Scientist: The target is a brachyury-like protein from the scorpion Centruroides, and the binder is a nanobody. Where is the site?

Target: MNSENNSIENNLVDSELWKTFHFQNNKMILTKAGRRMFPVVRLRIKCLDPNSMYNVALVFVSIDKHKWRYMNGFWFTSGPAEPQPSQDDQMTYIHPESPNFGSHLMSKDISFSKVKLTDKCNKTNGIVLNSLHKYKTKIVIEEVRPGCANRAVATIDFSITTFYAVTAYQSAVTA

Starting nanobody: EVQLVESGGGLVQAGGSLRLSCVASGIISSEYLRAWYRQPPGNERDWVATIEDGKAVYADSVKGRFTVSRDNAKNTLYLQMNSLEPEDTATYYCWDVDNDIWGQGTLVTVSS

Predicted starting complex, target first:
Amino acid sequence: MNSENNSIENNLVDSELWKTFHFQNNKMILTKAGRRMFPVVRLRIKCLDPNSMYNVALVFVSIDKHKWRYMNGFWFTSGPAEPQPSQDDQMTYIHPESPNFGSHLMSKDISFSKVKLTDKCNKTNGIVLNSLHKYKTKIVIEEVRPGCANRAVATIDFSITTFYAVTAYQSAVTA
Amino acid sequence: EVQLVESGGGLVQAGGSLRLSCVASGIISSEYLRAWYRQPPGNERDWVATIEDGKAVYADSVKGRFTVSRDNAKNTLYLQMNSLEPEDTATYYCWDVDNDIWGQGTLVTVSS
Repeated sequence: MNSENNSIENNLVDSELWKTFHFQNNKMILTKAGRRMFPVVRLRIKCLDPNSMYNVALVFVSIDKHKWRYMNGFWFTSGPAEPQPSQDDQMTYIHPESPNFGSHLMSKDISFSKVKLTDKCNKTNGIVLNSLHKYKTKIVIEEVRPGCANRAVATIDFSITTFYAVTAYQSAVTA
Repeated sequence: EVQLVESGGGLVQAGGSLRLSCVASGIISSEYLRAWYRQPPGNERDWVATIEDGKAVYADSVKGRFTVSRDNAKNTLYLQMNSLEPEDTATYYCWDVDNDIWGQGTLVTVSS
């Protein structure tokens, strides 16, 4: 039996941009109202069934058991990670063009330009993260079938999308 | 709605310089984050440089030769390109990240 990551090809657009930010200890700003990401996760998807329906989602994953602190130009662990402020379904951003046909999703880059990151529960439609914690992103593609539970068809993990979540103040201090 | 217009492209000899401009019009989001990309002939569009919160970040291929800057009073993003090489030949685009809007591009041709 094939794995849930069948032969669907999934390329992160702007990999050089992401690598550049990754090597500079990438940060993503959290605000009360929600702040959009830069870099933006953009994908080029191949090998879907053109006539099947899919959801494409961006999932935020806590990558270690640590809270962090920035001091003298370096990041250090400062203690155990705080509990995530929300459950898994609130760590998932379903792309607004989902669900859609494979033909549509393969016809252009799929851009997560509208996702917003926040540190405040119950204020926005944003993804709620803990400041001074490390995250990465992954893509989950599910087939949508009438009368059936969705079937996972691809999970693609992007290690170069690792970032420290920071407030606007923390971003200025860690510049 | 934001509209972006690039200008300043042209033909230049290797070793020469050009300054590109990207003028933004319309309602500007609270974040004026913009980036320069380029599309060499027959190739995909590649990231060149970004300015965010006054900090510039560059692709390795242009670091030290290109400088991105912004004039907020004129809603203009600049790309100063020095020590141009034939490999810099491309159509250059600016990108409004917040609105996912591209300009129409300006062609830079660097002859050897």

Colleague: It spans a helical stretch around the target's Thr20 and Phe21 and a loop running from Arg35 to Phe38. Both chains are numbered sequentially, with no antibody numbering scheme. Every structure and binding outcome we discuss is computed, not measured.

Scientist: The first candidate changes the binder's tyrosine 32 to serine. What happens?

Colleague: This CDR1 tyrosine has no stable contact with the target. Predicted affinity increases sharply, making this the running best. Serine makes no stable contact either, but the nanobody shifts, and its framework Tyr37 leaves the target's Asp14 for Phe38. Removing the bulky ring may allow a better seating.

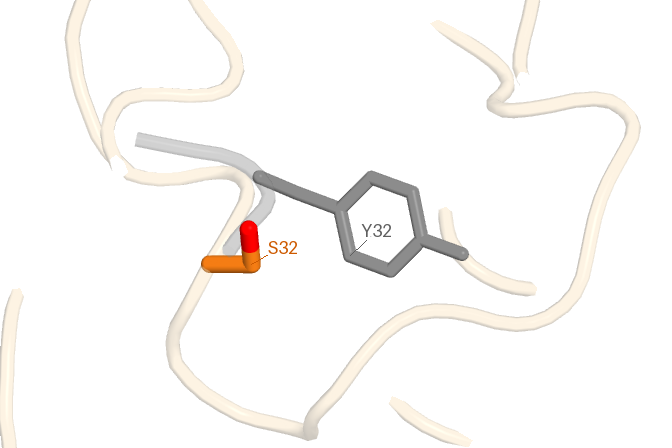
Tyrosine 32 to serine, with the old side chain gray, the new one orange and no target residue, otherwise blue, near enough to draw. Dashes in these pictures mark polar contacts in a single prediction; the description keeps to bonds found in a majority of the models.

Scientist: On top of that, what about aspartate 53 to asparagine, lysine 55 to asparagine, valine 97 to isoleucine and aspartate 100 to tyrosine?

Colleague: In CDR2, Asp53 hydrogen-bonds to the target's Ser171 and Lys55 grazes Ala175. In CDR3, Val97 rests on the target's Phe38, while Asp100 forms salt bridges with Arg36 and Lys114 and a hydrogen bond with Ser113. Predicted affinity is far lower, and no reliable pose emerges. The lost charge pairing may contribute.

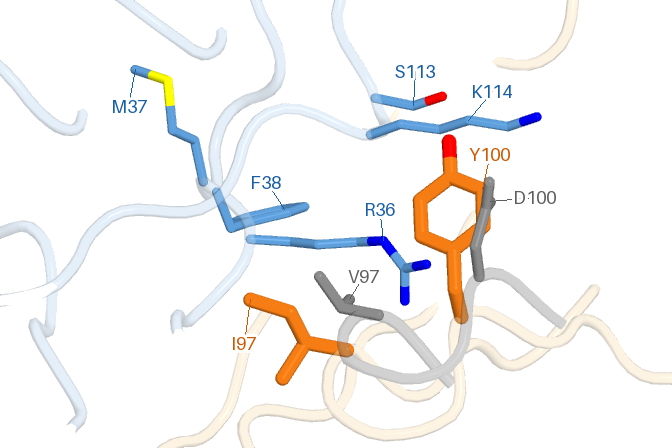
Aspartate 100 to tyrosine and valine 97 to isoleucine, with target Arg36, Phe38 and Lys114.

Scientist: And alanine 35 to glutamate, threonine 50 to serine, aspartate 53 to serine and aspartate 98 to lysine?

Colleague: Ala35 has no regular partner. Thr50 lies against the target's Phe38, Asp53 bonds to Ser171, and Asp98 pairs with Arg35 and bonds through its backbone to Arg36. Predicted affinity decreases steeply, leaving the placement uncertain. Lysine beside two arginines could be repelled, though that change isn't isolated.

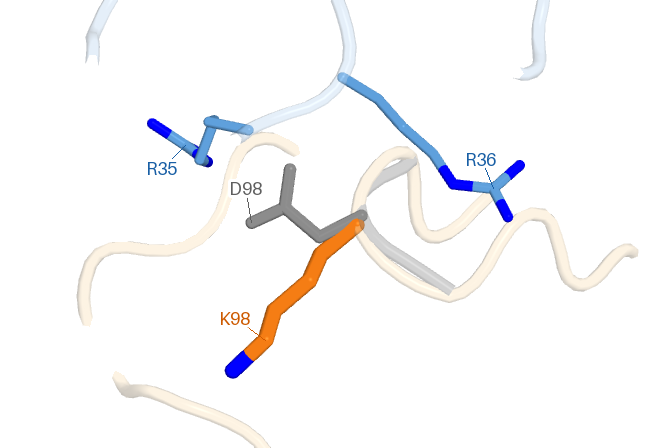
Aspartate 98 to lysine, laid onto the earlier pose, with target Arg35 and Arg36.

Scientist: What does valine 57 to phenylalanine do alone?

Colleague: This CDR2 valine sits against the target's Phe21 and Gln24. Predicted affinity is much lower. The ring also reaches Thr20, but the binder's Trp47 loses Phe21 and its Tyr37 loses Phe38. The extra bulk may disturb neighboring packing in this setting.

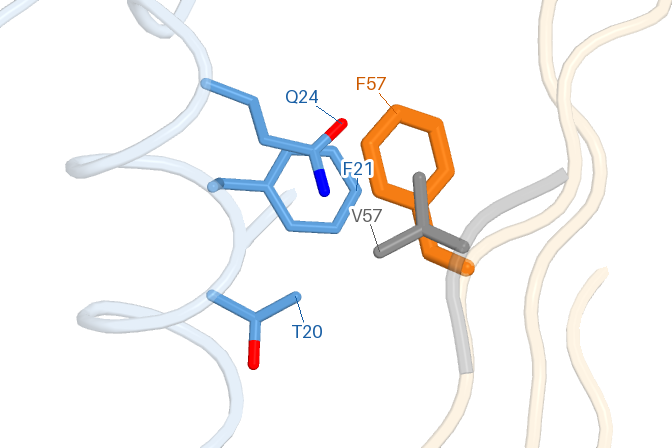
Valine 57 to phenylalanine, with target Thr20, Phe21 and Gln24.

Scientist: Suppose valine 57 to phenylalanine comes with glycine 54 to aspartate, lysine 55 to glutamine and valine 97 to asparagine.

Colleague: Gly54 has no lasting contact, Lys55 brushes the target's Ala175, and the valines meet Phe21, Gln24 and Phe38. Predicted affinity increases, so all four join Ser32 in the running best. Phe57 covers the target's Thr20, Phe21 and Gln24, and the binder's Arg34 now meets Phe38. Asp54, Gln55 and Asn97 touch little or nothing. The ring's value apparently depends on its companions, though which matters is unclear.

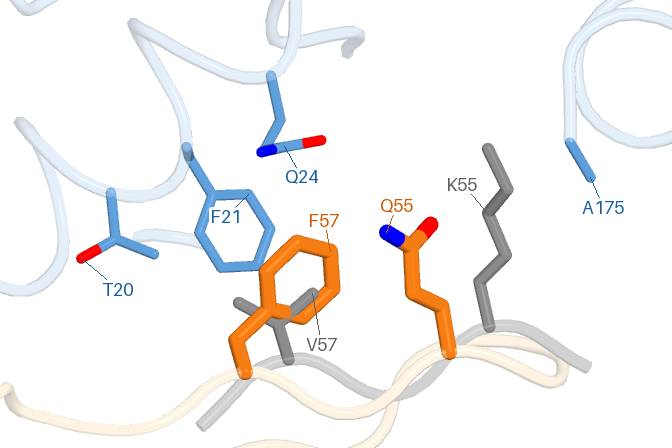
Valine 57 to phenylalanine and lysine 55 to glutamine, with target Thr20, Phe21, Gln24 and Ala175.

Scientist: How does glutamate 31 to isoleucine fare?

Colleague: Glu31, in CDR1, has no consistent partner. There is a large decrease in predicted affinity. Isoleucine finds no partner either, while the binder's Arg34 ends up near the target's Arg35. Repulsion between them is a possible cost.

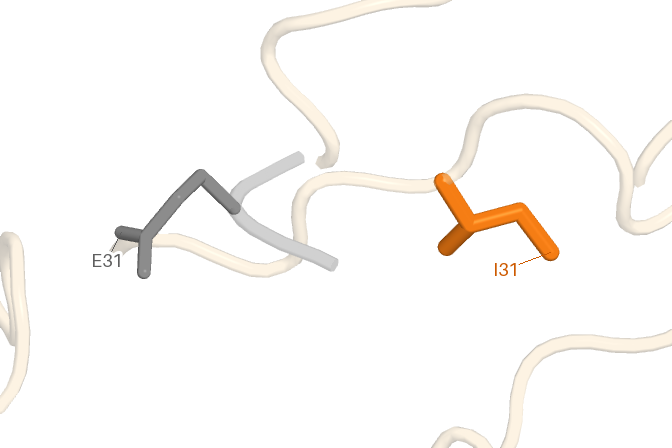
Glutamate 31 to isoleucine, with the old binder laid onto the new pose and no target residue in range.

Scientist: Take glutamate 31 to isoleucine with arginine 34 to leucine, glutamine 55 to arginine and asparagine 99 to leucine.

Colleague: Glu31 is free, Arg34 leans on the target's Phe38, Gln55 skims Gln24 and Asn99 skims Arg36. Predicted affinity decreases greatly. Without a dependable pose, contacts can't explain why.

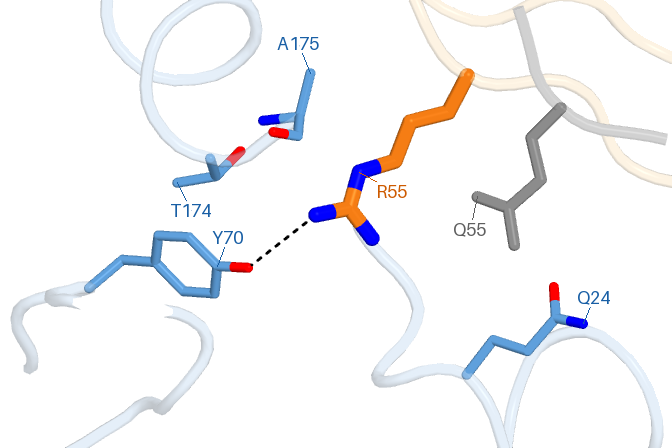
Glutamine 55 to arginine, with target Gln24, Tyr70, Thr174 and Ala175.

Scientist: What about threonine 50 to glutamine, aspartate 53 to alanine, tryptophan 95 to phenylalanine and aspartate 100 to asparagine?

Colleague: Thr50 contacts the target's Phe21 and Phe38, Asp53 lightly touches Lys27 and Ser171, and Trp95 covers Phe38 and Val40. Asp100 now pairs with Arg42 and bonds to Ser113. Predicted affinity is far lower, with no settled pose. Disturbing two residues against Phe38 while removing a salt bridge may be too much.

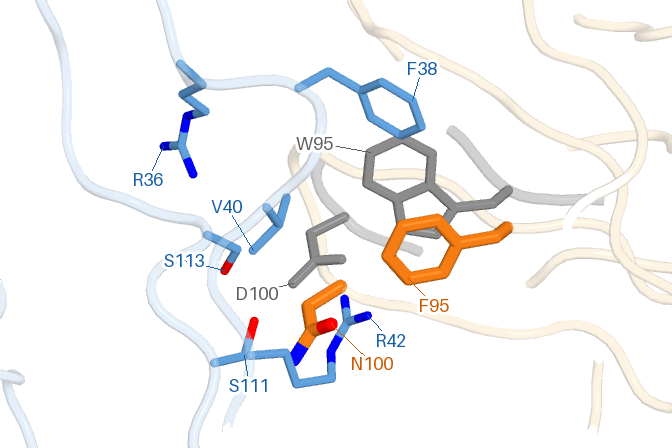
Aspartate 100 to asparagine and tryptophan 95 to phenylalanine, with target Phe38, Val40, Arg42 and Ser113.

Scientist: And phenylalanine 57 to leucine, alanine 59 to glutamine, aspartate 98 to glycine and aspartate 100 to glutamate?

Colleague: Phe57 spans the target's Thr20, Phe21 and Gln24, and Ala59 grazes Glu16. Asp98's backbone bonds to Arg36, and Asp100 holds Arg42 and Ser113. This brings a steep decrease in predicted affinity. The pose moves: Leu57 misses Thr20, Gly98 keeps the backbone bond, and Glu100 pairs with Arg36 instead. Preserving the charge at 100 doesn't seem enough to preserve the fit.

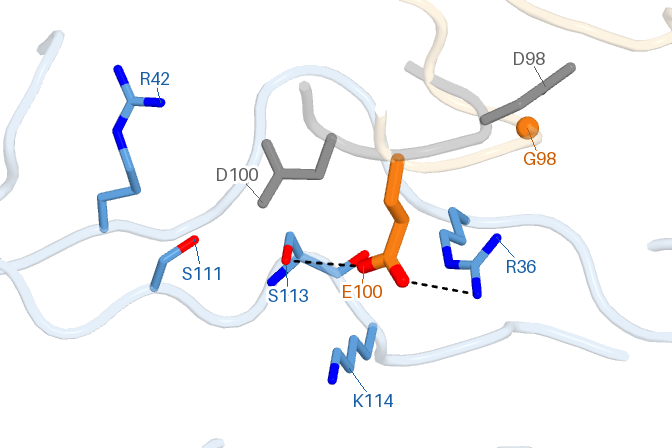
Aspartate 100 to glutamate and aspartate 98 to glycine, with target Arg36, Arg42, Ser113 and Lys114.

Scientist: Consider aspartate 53 to serine, glutamine 55 to tyrosine, alanine 59 to serine and aspartate 98 to tyrosine.

Colleague: The first three only brush the target, at Lys27, Ser171, Gln24 and Glu16, while Asp98 has its backbone bond to Arg36. Predicted affinity is much lower. Tyr98 retains that bond and Tyr55 reaches the target's Ala175, but the binder's Arg34 leaves Phe38. Losing an acid near the target's arginines might also matter.

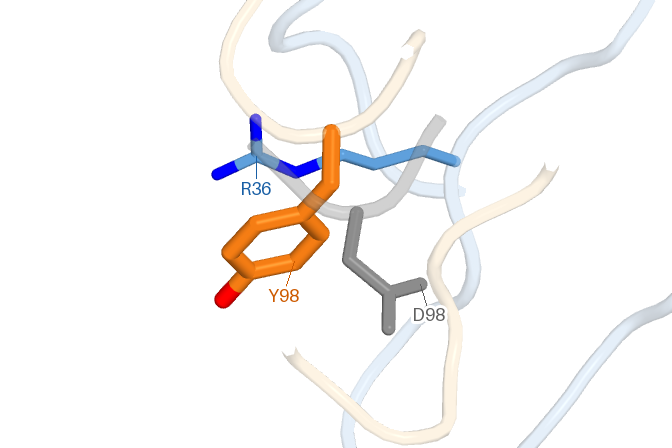
Aspartate 98 to tyrosine, with target Arg36.

Scientist: What about phenylalanine 57 to leucine by itself?

Colleague: The ring lies across the target's Thr20, Phe21 and Gln24. Predicted affinity decreases. Leucine keeps the first two but loses Gln24, suggesting that the broader ring covers the helix better in this design.

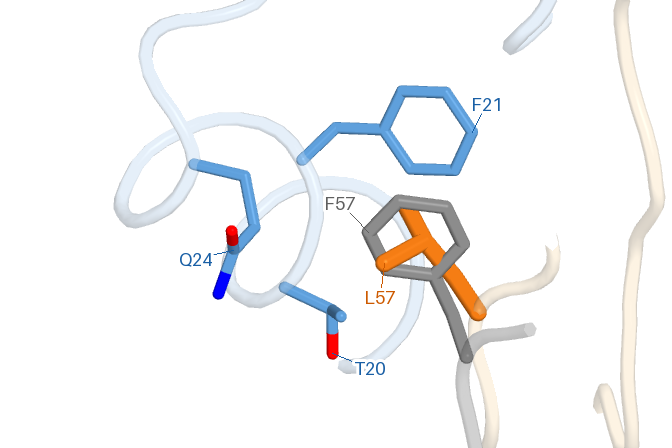
Phenylalanine 57 to leucine, with target Thr20, Phe21 and Gln24.

Scientist: And aspartate 100 to histidine?

Colleague: Asp100 has the salt bridge to the target's Arg42 and the hydrogen bond to Ser113. Predicted affinity ends up far lower. Histidine keeps Ser113 but loses the bridge, and the binder's Trp95 comes off Val40. In this pose, nothing seems to make up for those losses.

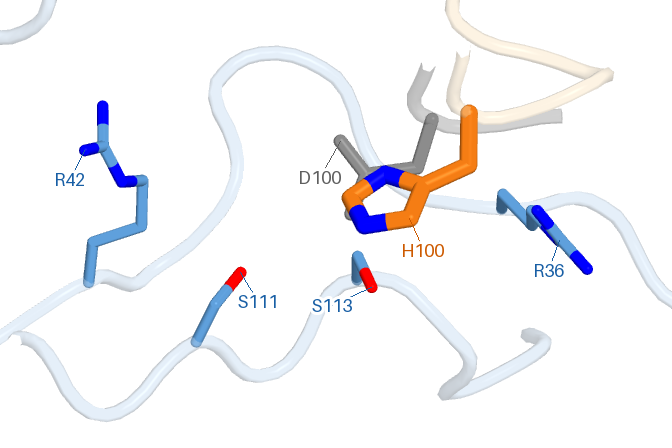
Aspartate 100 to histidine, with target Arg36, Arg42, Ser111 and Ser113.

Scientist: Now combine glutamate 31 to isoleucine, arginine 34 to leucine, aspartate 53 to glycine and aspartate 100 to histidine.

Colleague: Glu31 is unengaged, Arg34 meets the target's Phe38, Asp53 skims Lys27 and Ser171, and Asp100 holds Arg42 and Ser113. Predicted affinity is higher, and all four enter the running best.

The pose shifts. Ile31 nestles against the target's Ile29 and Ala168, with a backbone hydrogen bond to Arg35. His100 bonds to Arg36 and rests on Ser113. Leu34 and Gly53 have no stable contacts, but the binder's Leu33 and Tyr37 now meet Phe38. Ile31 and His100 each lowered predicted affinity alone, so their value probably depends on this new seating.

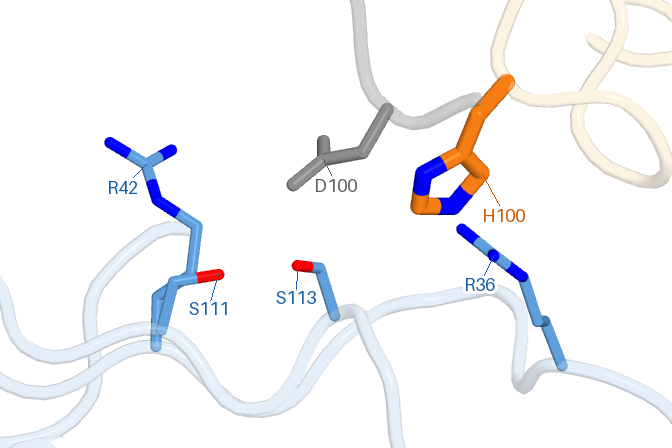
Aspartate 100 to histidine, with target Arg36, Arg42, Ser111 and Ser113.

Scientist: From there, what about leucine 33 to alanine, glutamine 55 to glutamate, phenylalanine 57 to methionine and tyrosine 58 to arginine?

Colleague: Leu33 contacts the target's Phe38, and Phe57 contacts Phe21 and Gln24. Gln55 brushes Gln24 and Lys27, and Tyr58 brushes Thr20. Predicted affinity decreases sharply, although Glu55 gains a salt bridge to Lys27. Ala33 and Met57 keep their partners, but the binder's Tyr37 loses Phe38. Thinner hydrophobic packing may outweigh the added charge pair.

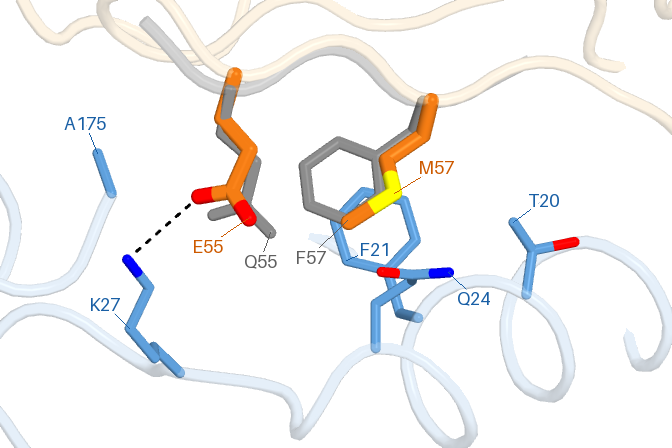
Phenylalanine 57 to methionine and glutamine 55 to glutamate, with target Phe21, Gln24 and Lys27.

Scientist: And serine 32 to glutamate, glutamate 52 to aspartate, alanine 56 to lysine and phenylalanine 57 to tyrosine?

Colleague: Ser32 grazes the target's Arg35, and Glu52 forms a salt bridge with it. Ala56 grazes Gln24, while Phe57 lies on Phe21 and Gln24. Predicted affinity is much lower. All four keep their partners, and the binder's Ile31 merely loses Ala168, so contacts explain little of the decrease.

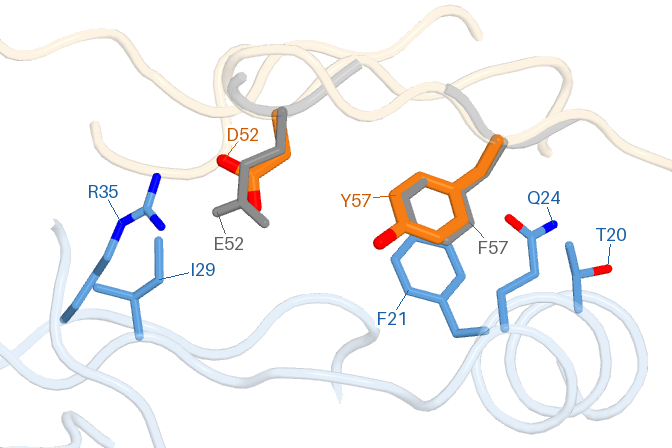
Phenylalanine 57 to tyrosine and glutamate 52 to aspartate, with target Phe21, Gln24 and Arg35.

Scientist: How about isoleucine 31 to alanine, leucine 33 to proline, threonine 50 to leucine and aspartate 98 to methionine?

Colleague: Ile31 meets the target's Ile29, Ala168 and Arg35, Leu33 meets Phe38, Thr50 meets both Phe21 and Phe38, and Asp98 pairs with Arg35. A large decrease in predicted affinity follows, with no trustworthy pose. Several anchors are altered together, and proline may also distort CDR1.

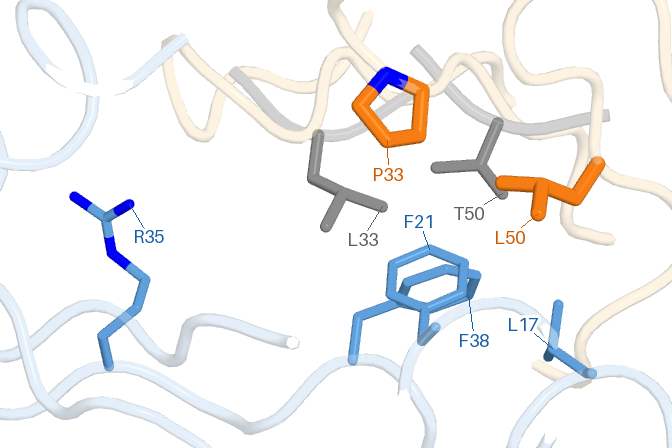
Threonine 50 to leucine and leucine 33 to proline, with target Leu17, Phe21, Arg35 and Phe38.

Scientist: What does threonine 50 to serine do alone?

Colleague: Thr50 sits against the target's Phe21 and Phe38. Predicted affinity is far lower. Serine hardly reaches either ring, which suggests that threonine's extra methyl group fills an important gap.

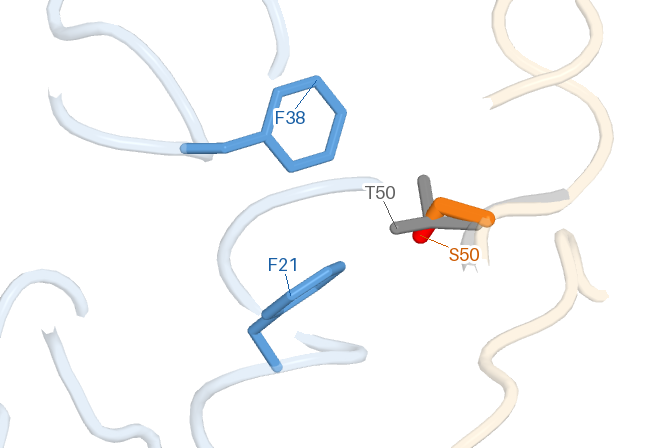
Threonine 50 to serine, with target Phe21 and Phe38.

Scientist: Which design is best overall, then?

Colleague: The one carrying Ile31, Ser32, Leu34, Gly53, Asp54, Gln55, Phe57, Asn97 and His100. Its predicted affinity is far higher than the starting design's, and its interface is modelled with confidence.

Final nanobody: EVQLVESGGGLVQAGGSLRLSCVASGIISSISLLAWYRQPPGNERDWVATIEGDQAFYADSVKGRFTVSRDNAKNTLYLQMNSLEPEDTATYYCWDNDNHIWGQGTLVTVSS

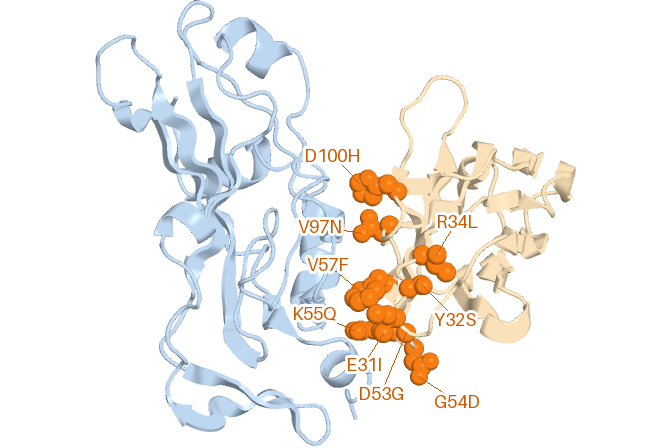
The final complex, with the target pale blue, the binder pale orange and side chains that differ from the start as orange spheres.

Scientist: So what does this target want from a binder?

Colleague: The predictions favor close hydrophobic packing around the target's Phe21 and Phe38. The binder supplies it through Leu33, Tyr37, Trp47, Phe57 and the compact, branched Thr50, while its Ile31 covers the target's Ile29 and Ala168.

Along the target's basic loop, they favor acids at binder positions 52 and 98 to pair with Arg35, and hydrogen-bonding side chains at 97 and 100 for the Met37 backbone and Arg36. At binder position 32, small serine is preferred to tyrosine.

They argue against trimming Thr50 or trading packing for an extra salt bridge, and more tentatively against positive charge near the target's Arg35. Ile31, Phe57 and His100 appear in improved designs only alongside other changes, so each should be judged with its companions and the pose they produce.